# Redesigning a small helical binder for FlgN

The target is the FlgN protein from bacteria.

Target sequence: MPKTDFPGFLRKVKPEITLVEGLLRQPLSEEPEGLIADLLKIEVWYARIQTILAFAEGYLDLAEREKLPTKETRTELDREKELASRVAAERLLRDRASGLVEALKTRIMLGQTLLNYYRDVHVSDRPRTRKPSGPDGF

Starting binder sequence: MIERAREIAERMAEAAQRGDLEELRRLYREFSRVIIDVYPDIDSDEDAKEFNEILDIVAAGLYRLYRALR

Folding the sequences together gives this model.
Amino acid sequence: MPKTDFPGFLRKVKPEITLVEGLLRQPLSEEPEGLIADLLKIEVWYARIQTILAFAEGYLDLAEREKLPTKETRTELDREKELASRVAAERLLRDRASGLVEALKTRIMLGQTLLNYYRDVHVSDRPRTRKPSGPDGF
Amino acid sequence: MIERAREIAERMAEAAQRGDLEELRRLYREFSRVIIDVYPDIDSDEDAKEFNEILDIVAAGLYRLYRALR
């Protein structure tokens, strides 16, 4: 990924971020076939979002070091507002990616627990309770 | 690499239709190696949607393997 072109980076990764946000708005399937599809997508995108987060952190760090308030800024308050404006897009992307990493991680743990439950119920000794007996998401 | 991922997914669908579980396992291992390379090729909303559709095809094959473990 080019390190000096944040707008290009954002344009490239925005479709992926938007798709993942959409995936997370849907509940996990209650059927094993759909759950397998959900987990495959979530695991694949989890790996990708972690990479995006690493790059987003780099772009934000760079922007915070290089985008000091311009010499055209006349007051300390104006300088503070200009800096916040200049890194806002980088910070937003980093925050979105970070939130997605945590949400995907949690969804994977829940989905794996559910899939193991379905497999155990279909193979042998079925739990008599209607609820999962293990820790949620683990 | 999106085209390669799609080709493998479609071969998985064919193997699943035939009940060829050994070929299905082999193809999934191959698919797993390929997805490392696909991310550089995703540049648009359409690419992301296409890759997700490919994952749906692969997941159907994985469901056949999951059923076989029962």

All structures and outcomes here were computed, and any effect on binding is a model's forecast, not a measurement.

## Tyrosine 28, phenylalanine 51, alanine 59 and arginine 70

The first variant combined tyrosine 28 to tryptophan, phenylalanine 51 to valine, alanine 59 to glutamate and arginine 70 to tyrosine. It ranked far lower than the starting design, which remained the baseline. In that baseline, binder Phe51 and Ala59, both on helix 3, lay against target Val44 and Trp45 and against target Ala37, respectively. Tyr28 made only slight contact with target Leu40, and Arg70 had no lasting partner. The variant's predicted pose was too uncertain to read new contacts from. Glutamate would put a charge beside target Ala37, a plausible problem, but four mutations came together and none can be singled out.

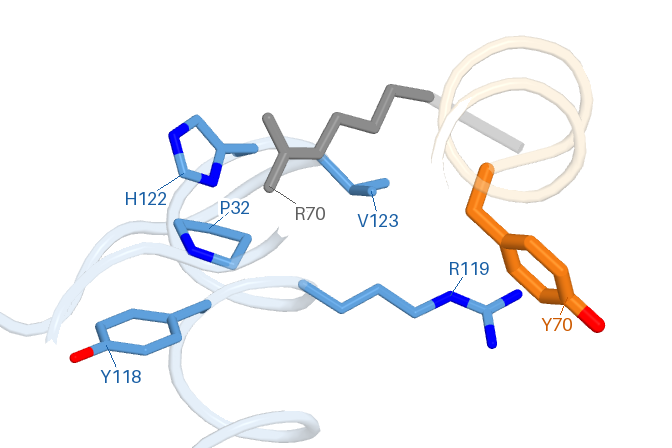
Arginine 70 to tyrosine, laid onto the earlier design's pose near target Pro32, Tyr118, Arg119, His122 and Val123, with the old side chain gray, the new one orange and target residues blue. In every panel, a dashed line is a polar contact in that particular model; the description keeps to bonds found in a majority of the models.

## Tyrosine 39 to phenylalanine

The next variant carried one mutation, tyrosine 39 to phenylalanine, on helix 2. It ranked far higher and became the baseline. Tyr39 had used its side chain to hydrogen-bond to the backbone of target Val44, while resting against Val44 and Arg48. Phe39 gave up that bond and lay against target Trp45 and Arg48 instead. The likely reason is that a purely nonpolar ring suits the surface beside Trp45 better than one carrying a hydroxyl.

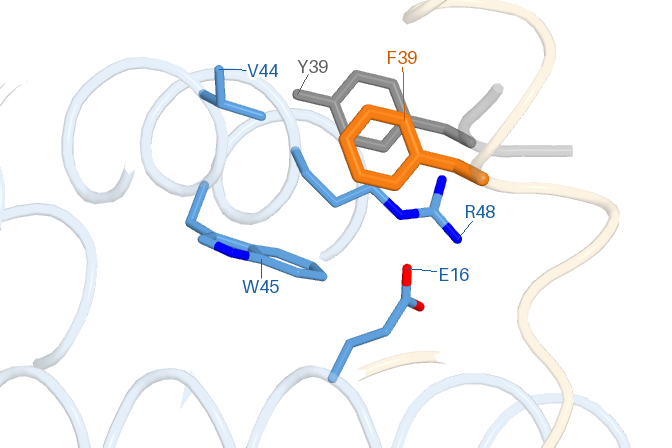
Tyrosine 39 to phenylalanine, with target Glu16, Val44, Trp45 and Arg48.

## Phenylalanine 39, proline 40, asparagine 52 and tyrosine 63

This variant joined phenylalanine 39 to methionine, proline 40 to glycine, asparagine 52 to glutamine and tyrosine 63 to leucine. It ranked far lower, so the baseline stood. Four working positions had changed at once: Phe39 against target Trp45 and Arg48; Pro40, whose backbone hydrogen-bonded to target Lys12; Asn52, hydrogen-bonded to Trp45 and touching Leu19 and Lys41; and Tyr63, against Pro32, Glu33 and Ile36. No reliable pose emerged. Losing the aromatic ring at 39 may have hurt, but the grouping hides each mutation's share.

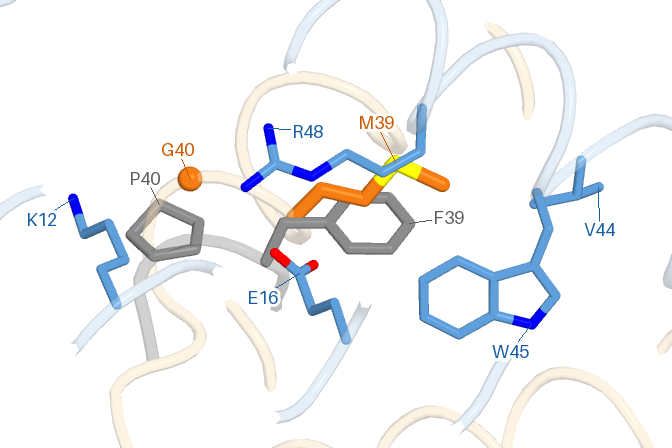
Phenylalanine 39 to methionine and proline 40 to glycine, with target Lys12, Glu16, Val44, Trp45 and Arg48.

## Proline 40, phenylalanine 51, leucine 62 and tyrosine 63

Here proline 40 became asparagine, phenylalanine 51 methionine, leucine 62 isoleucine and tyrosine 63 phenylalanine. The variant ranked lower, and the baseline was kept. Asn40 preserved the backbone hydrogen bond to target Lys12, and Phe63 still met Glu33 and Ile36, though not Pro32. On helix 3, however, Met51 lost Phe51's contacts with target Val44 and Trp45, and Ile62 lost Leu62's contact with Leu40. The binder also shifted on the target. Poorer nonpolar contact along helix 3 probably contributed, without showing which mutation mattered most.

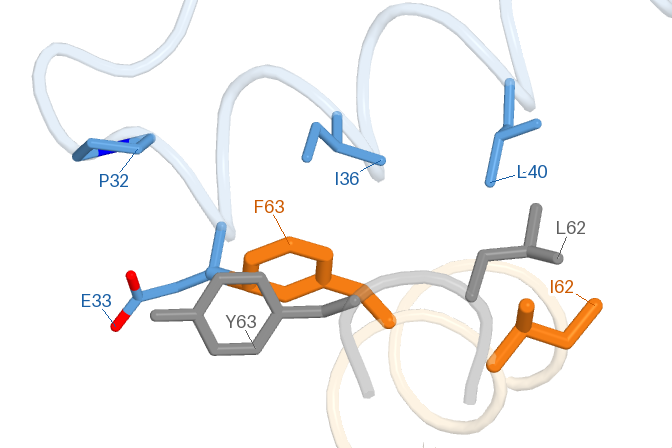
Tyrosine 63 to phenylalanine and leucine 62 to isoleucine, with target Pro32, Glu33, Ile36 and Leu40.

## Alanine 59 to aspartate

Alanine 59 to aspartate was tested alone, and the variant ranked far lower; the baseline did not change. Ala59 sits on helix 3, where its small methyl group met target Ala37. With aspartate, the model no longer gave a trustworthy pose. The probable cause is a negative charge set against a small nonpolar residue that cannot pair with it.

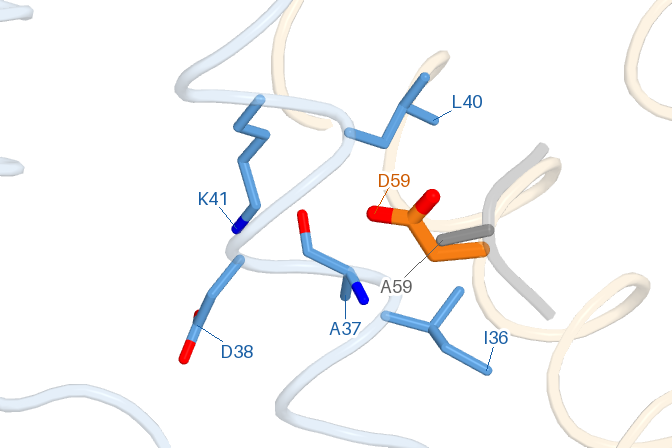
Alanine 59 to aspartate, laid onto the earlier design's pose, with target Ile36, Ala37, Asp38, Leu40 and Lys41.

## Asparagine 52 to serine

Another single mutation, asparagine 52 to serine, ranked far lower and left the baseline in place. From helix 3, Asn52 had hydrogen-bonded to target Trp45 and rested against Leu19 and Lys41. Ser52 kept only a faint contact with Lys41, the binder moved, and binder Ile42 came away from target Glu16. Serine is polar too, so its shorter side chain, unable to keep these contacts, is the likelier explanation.

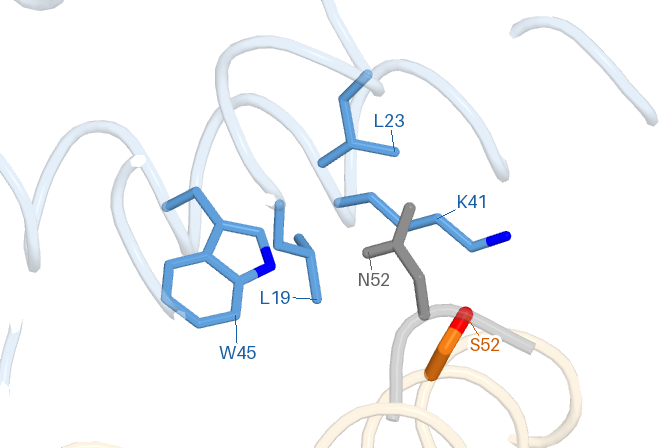
Asparagine 52 to serine, with target Leu19, Leu23, Lys41 and Trp45.

## Isoleucine 35, proline 40, tyrosine 63 and leucine 65

This variant brought isoleucine 35 to leucine, proline 40 to aspartate, tyrosine 63 to valine and leucine 65 to methionine. It ranked higher and became the baseline. Leu35 met target Val44 more weakly than Ile35 had, Asp40 kept the backbone hydrogen bond to Lys12, and residue 65 touched nothing steadily before or after. Val63 gave up target Pro32 but added Ala37 to Glu33 and Ile36. Nearby, binder Arg67 formed a salt bridge with target Glu33. That new charge pairing may have helped, but the gain belongs to the set.

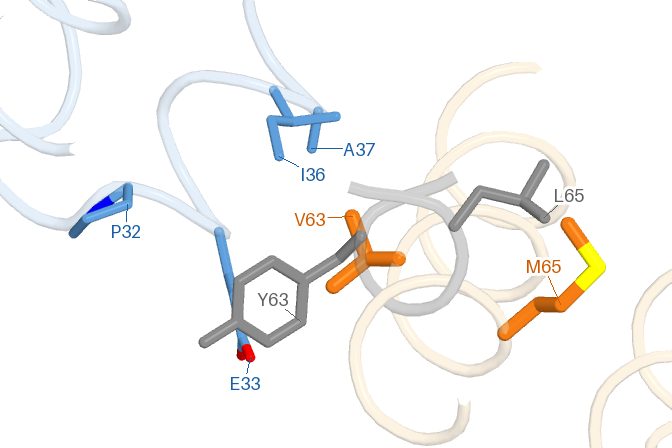
Tyrosine 63 to valine and leucine 65 to methionine, with target Pro32, Glu33, Ile36 and Ala37.

## Phenylalanine 39 to valine

Phenylalanine 39 to valine, made alone, ranked far lower, and the baseline held. Phe39 now hydrogen-bonded through its backbone to target Lys12 while its ring lay against Trp45 and Arg48. The valine variant had no dependable pose. Valine is nonpolar but small and not aromatic, so it probably could not replace the ring beside Trp45.

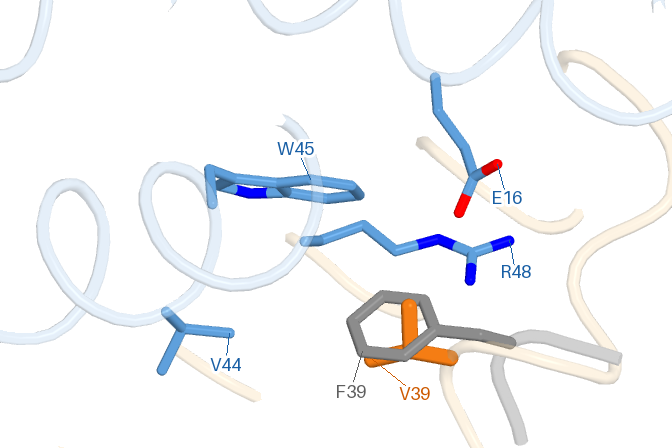
Phenylalanine 39 to valine, with target Glu16, Val44, Trp45 and Arg48.

## Phenylalanine 39, asparagine 52, aspartate 56 and valine 58

The mutations here were phenylalanine 39 to methionine, asparagine 52 to leucine, aspartate 56 to serine and valine 58 to isoleucine. Together they ranked far lower, and the baseline was retained. They altered the Phe39 ring, Asn52's hydrogen bond to target Trp45, Asp56's salt bridge with target Lys41, and Val58's slight contact with Leu40. The pose could not be trusted. Serine has no charge to offer Lys41 and leucine cannot hydrogen-bond through its side chain, so either loss may have counted.

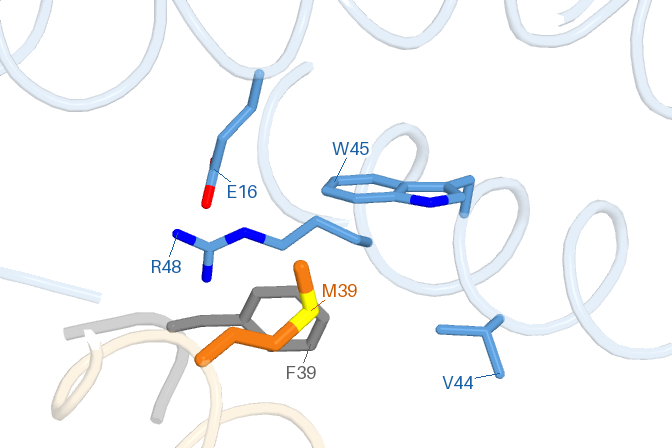
Phenylalanine 39 to methionine, with target Glu16, Val44, Trp45 and Arg48.

## Alanine 59 to leucine

Alanine 59 to leucine ranked lower, so the baseline stayed. The larger side chain reached more of the target, touching Leu40 and Lys41 as well as Ala37. Meanwhile, binder Tyr66 lost its contact with target Ile36. Leucine's bulk may have disturbed the fit around it, though the contacts alone do not settle the matter.

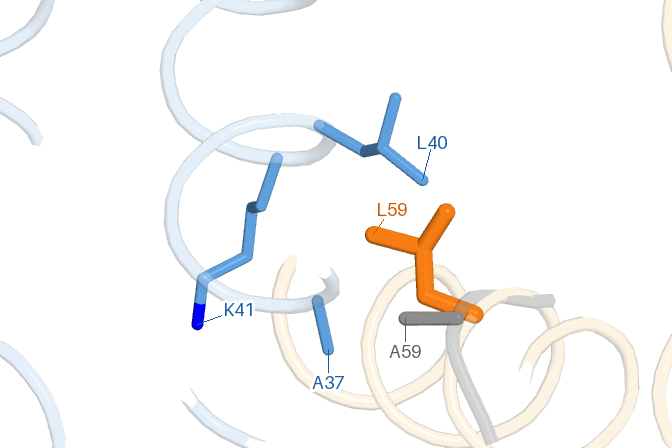
Alanine 59 to leucine, with target Ala37, Leu40 and Lys41.

## Alanine 48 to methionine

Alanine 48 to methionine ranked about level with the baseline, which was not replaced. Near the start of helix 3, Ala48 had touched target Pro15 and Leu19; Met48 held Leu19 and exchanged Pro15 for Trp45. The binder shifted, losing Asp40's backbone hydrogen bond to Lys12, while binder Val58 gained Leu40 and Tyr66 gained Pro32. These gains and losses may have roughly cancelled.

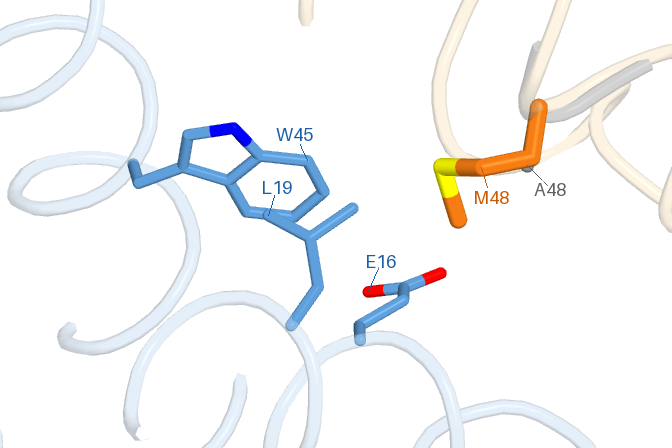
Alanine 48 to methionine, the old binder laid onto the new pose, with target Glu16, Leu19 and Trp45.

## Phenylalanine 39, aspartate 41, alanine 48 and valine 63

This variant combined phenylalanine 39 to tyrosine, aspartate 41 to glutamine, alanine 48 to isoleucine and valine 63 to isoleucine. It ranked far lower, leaving the baseline as it was. Tyr39 again hydrogen-bonded through its side chain to the backbone of target Val44, but contact with Trp45 was gone. Ile48 lost Leu19, Ile63 lost Ala37, and Gln41 lost a slight contact with Lys12. Restoring the hydroxyl at 39 is a reasonable suspect, not a proven one.

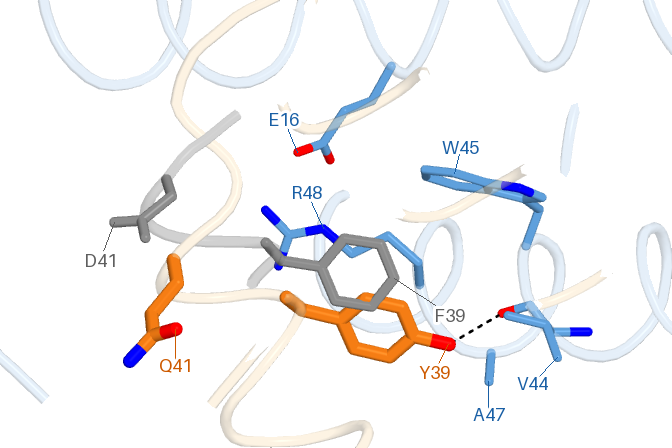
Phenylalanine 39 to tyrosine and aspartate 41 to glutamine, with target Glu16, Val44, Trp45, Ala47 and Arg48.

## Aspartate 43 to glutamine

Aspartate 43 to glutamine made almost no difference to the ranking, and the baseline carried on. In the loop between helices 2 and 3, Asp43 had formed a salt bridge with target Lys12. Gln43, being uncharged, could only lie against that lysine, and Asp40's backbone hydrogen bond to Lys12 also disappeared. The salt bridge therefore seemed to add little to predicted binding.

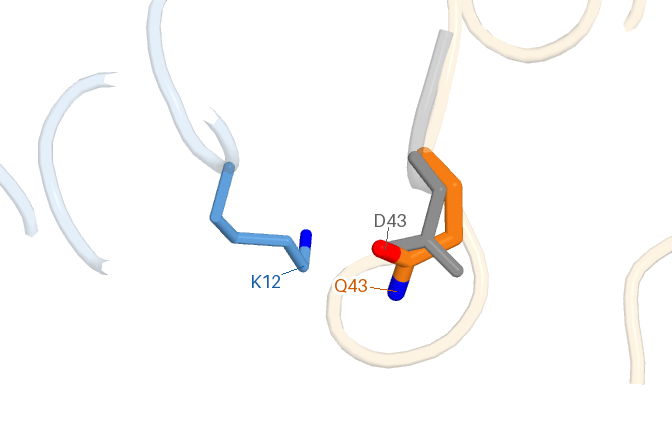
Aspartate 43 to glutamine, with target Lys12.

## Tyrosine 28 to tryptophan

Tyrosine 28 to tryptophan, on its own, ranked about the same, and the baseline was unchanged. Tyr28 lay against target Leu40 from helix 2. Trp28 kept that contact and added Pro135 and Phe138, while binder Arg70 formed a salt bridge with target Glu33. Why these additions brought no predicted benefit is not clear from the contacts.

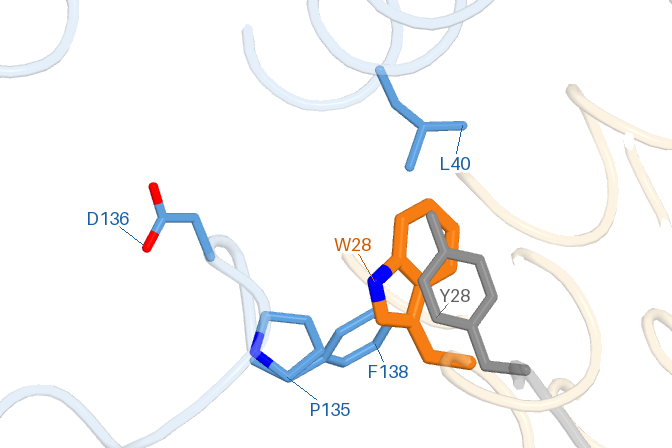
Tyrosine 28 to tryptophan, with target Leu40, Pro135, Asp136 and Phe138.

## Tyrosine 28 to aspartate

Tyrosine 28 to aspartate ranked lower, and the baseline remained. Asp28 had no steady partner on the target, binder Leu55 lost Trp45, and binder Val58 gained Leu40. A small, negatively charged side chain is a poor substitute for an aromatic ring beside Leu40, which may account for part of the drop.

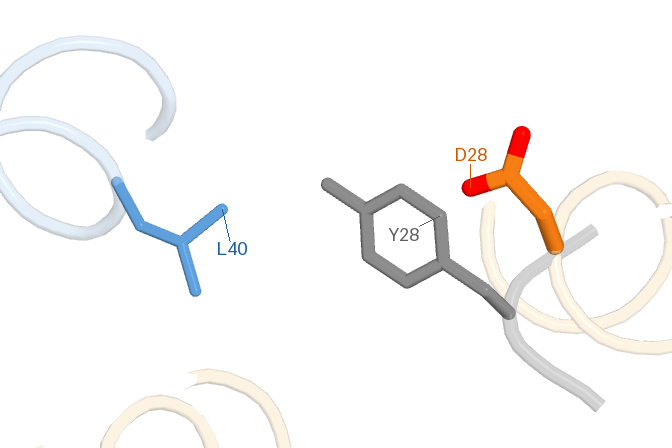
Tyrosine 28 to aspartate, with target Leu40.

## Phenylalanine 39, isoleucine 42, aspartate 43 and leucine 55

This variant held phenylalanine 39 to tyrosine, isoleucine 42 to asparagine, aspartate 43 to isoleucine and leucine 55 to glutamine. It ranked far lower, and the baseline persisted. Ile42 had touched target Glu16 and hydrogen-bonded through its backbone to Lys12; Leu55 had rested against Lys41, Val44 and Trp45. No credible pose replaced these contacts. Polar glutamine probably suits Leu55's nonpolar surroundings poorly, but the mutations cannot be separated.

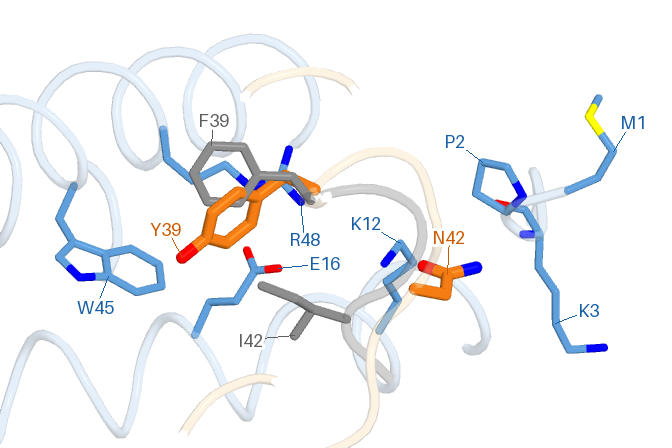
Phenylalanine 39 to tyrosine and isoleucine 42 to asparagine, laid onto the earlier design's pose, with target Met1, Pro2, Lys3, Lys12, Glu16, Trp45 and Arg48.

## Leucine 55 to valine

Leucine 55 to valine ranked lower, and the baseline was kept. On helix 3, Val55 still touched target Lys41 and Val44 but no longer met Trp45. Valine's shorter side chain is the likely reason.

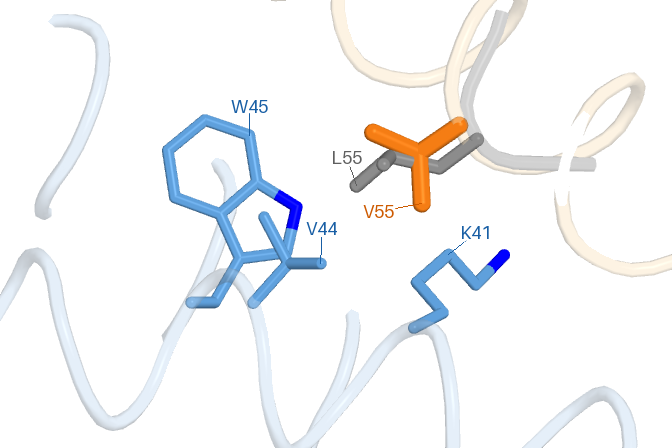
Leucine 55 to valine, with target Lys41, Val44 and Trp45.

## Leucine 55 to isoleucine

Leucine 55 to isoleucine ranked about even with the baseline, which stayed. Ile55 retained contact with target Lys41, Val44 and Trp45. Isoleucine matches leucine in size and nonpolar character, which fits the small effect.

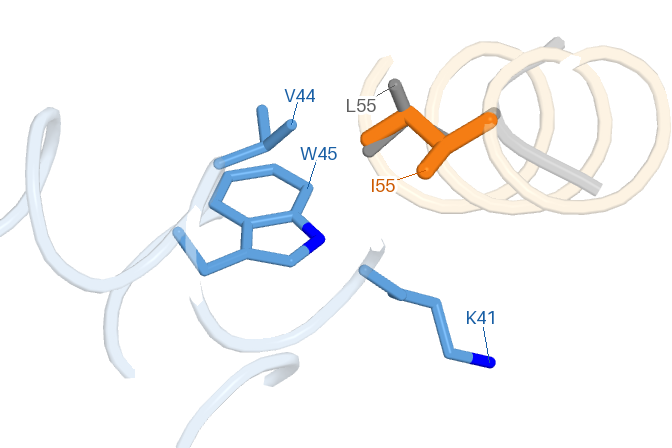
Leucine 55 to isoleucine, with target Lys41, Val44 and Trp45.

## Tyrosine 28 to lysine

Tyrosine 28 to lysine ranked higher and became the baseline. Yet Lys28 lost the contact with target Leu40 and found no steady replacement. The contacts do not explain the gain; they suggest only that touching Leu40 from this position was not essential.

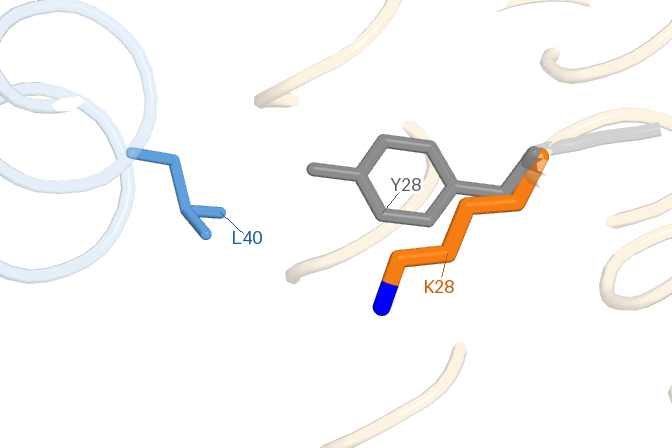
Tyrosine 28 to lysine, with target Leu40.

## The best design

The lysine 28 variant was the best of the run, ranking far higher than the starting design, with a confidently predicted interface. It also carried Leu35, Phe39, Asp40, Val63 and Met65.

Best binder sequence: MIERAREIAERMAEAAQRGDLEELRRLKREFSRVLIDVFDDIDSDEDAKEFNEILDIVAAGLVRMYRALR

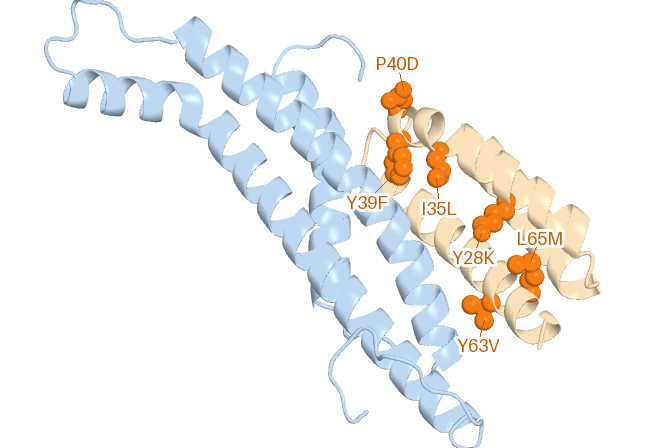
The whole final complex, with the target pale blue, the binder pale orange and the side chains that differ from the start shown as orange spheres.

## What FlgN wants from a binder

The predictions favor a nonpolar core around target Val44 and Trp45, flanked by a few well-placed polar contacts. Position 39 matters most clearly: phenylalanine far outranked tyrosine, and valine failed alone. Methionine, and tyrosine's return, appeared only in losing groups. Position 55 wants leucine or isoleucine, since valine was too short. Phenylalanine at 51 looks worth keeping, though its replacements were never tested alone.

Asparagine at 52 should stay, with its hydrogen bond to target Trp45; serine alone was far worse. Position 59 wants a small, uncharged residue beside target Ala37: aspartate was far worse and leucine moderately so. Aspartate at 56, paired with target Lys41, and arginine at 67, paired with target Glu33, are sensible to keep, though neither pairing was isolated.

Other positions allow more freedom. Alanine or methionine served at 48, and aspartate or glutamine at 43. Position 28 accepted tryptophan and favored lysine, but not aspartate. Valine at 63 and aspartate at 40 arrived in a winning group, so their separate worth is unknown. Above all, the predictions advise against charge beside Ala37, a shortened side chain at 52, and loss of the ring at 39.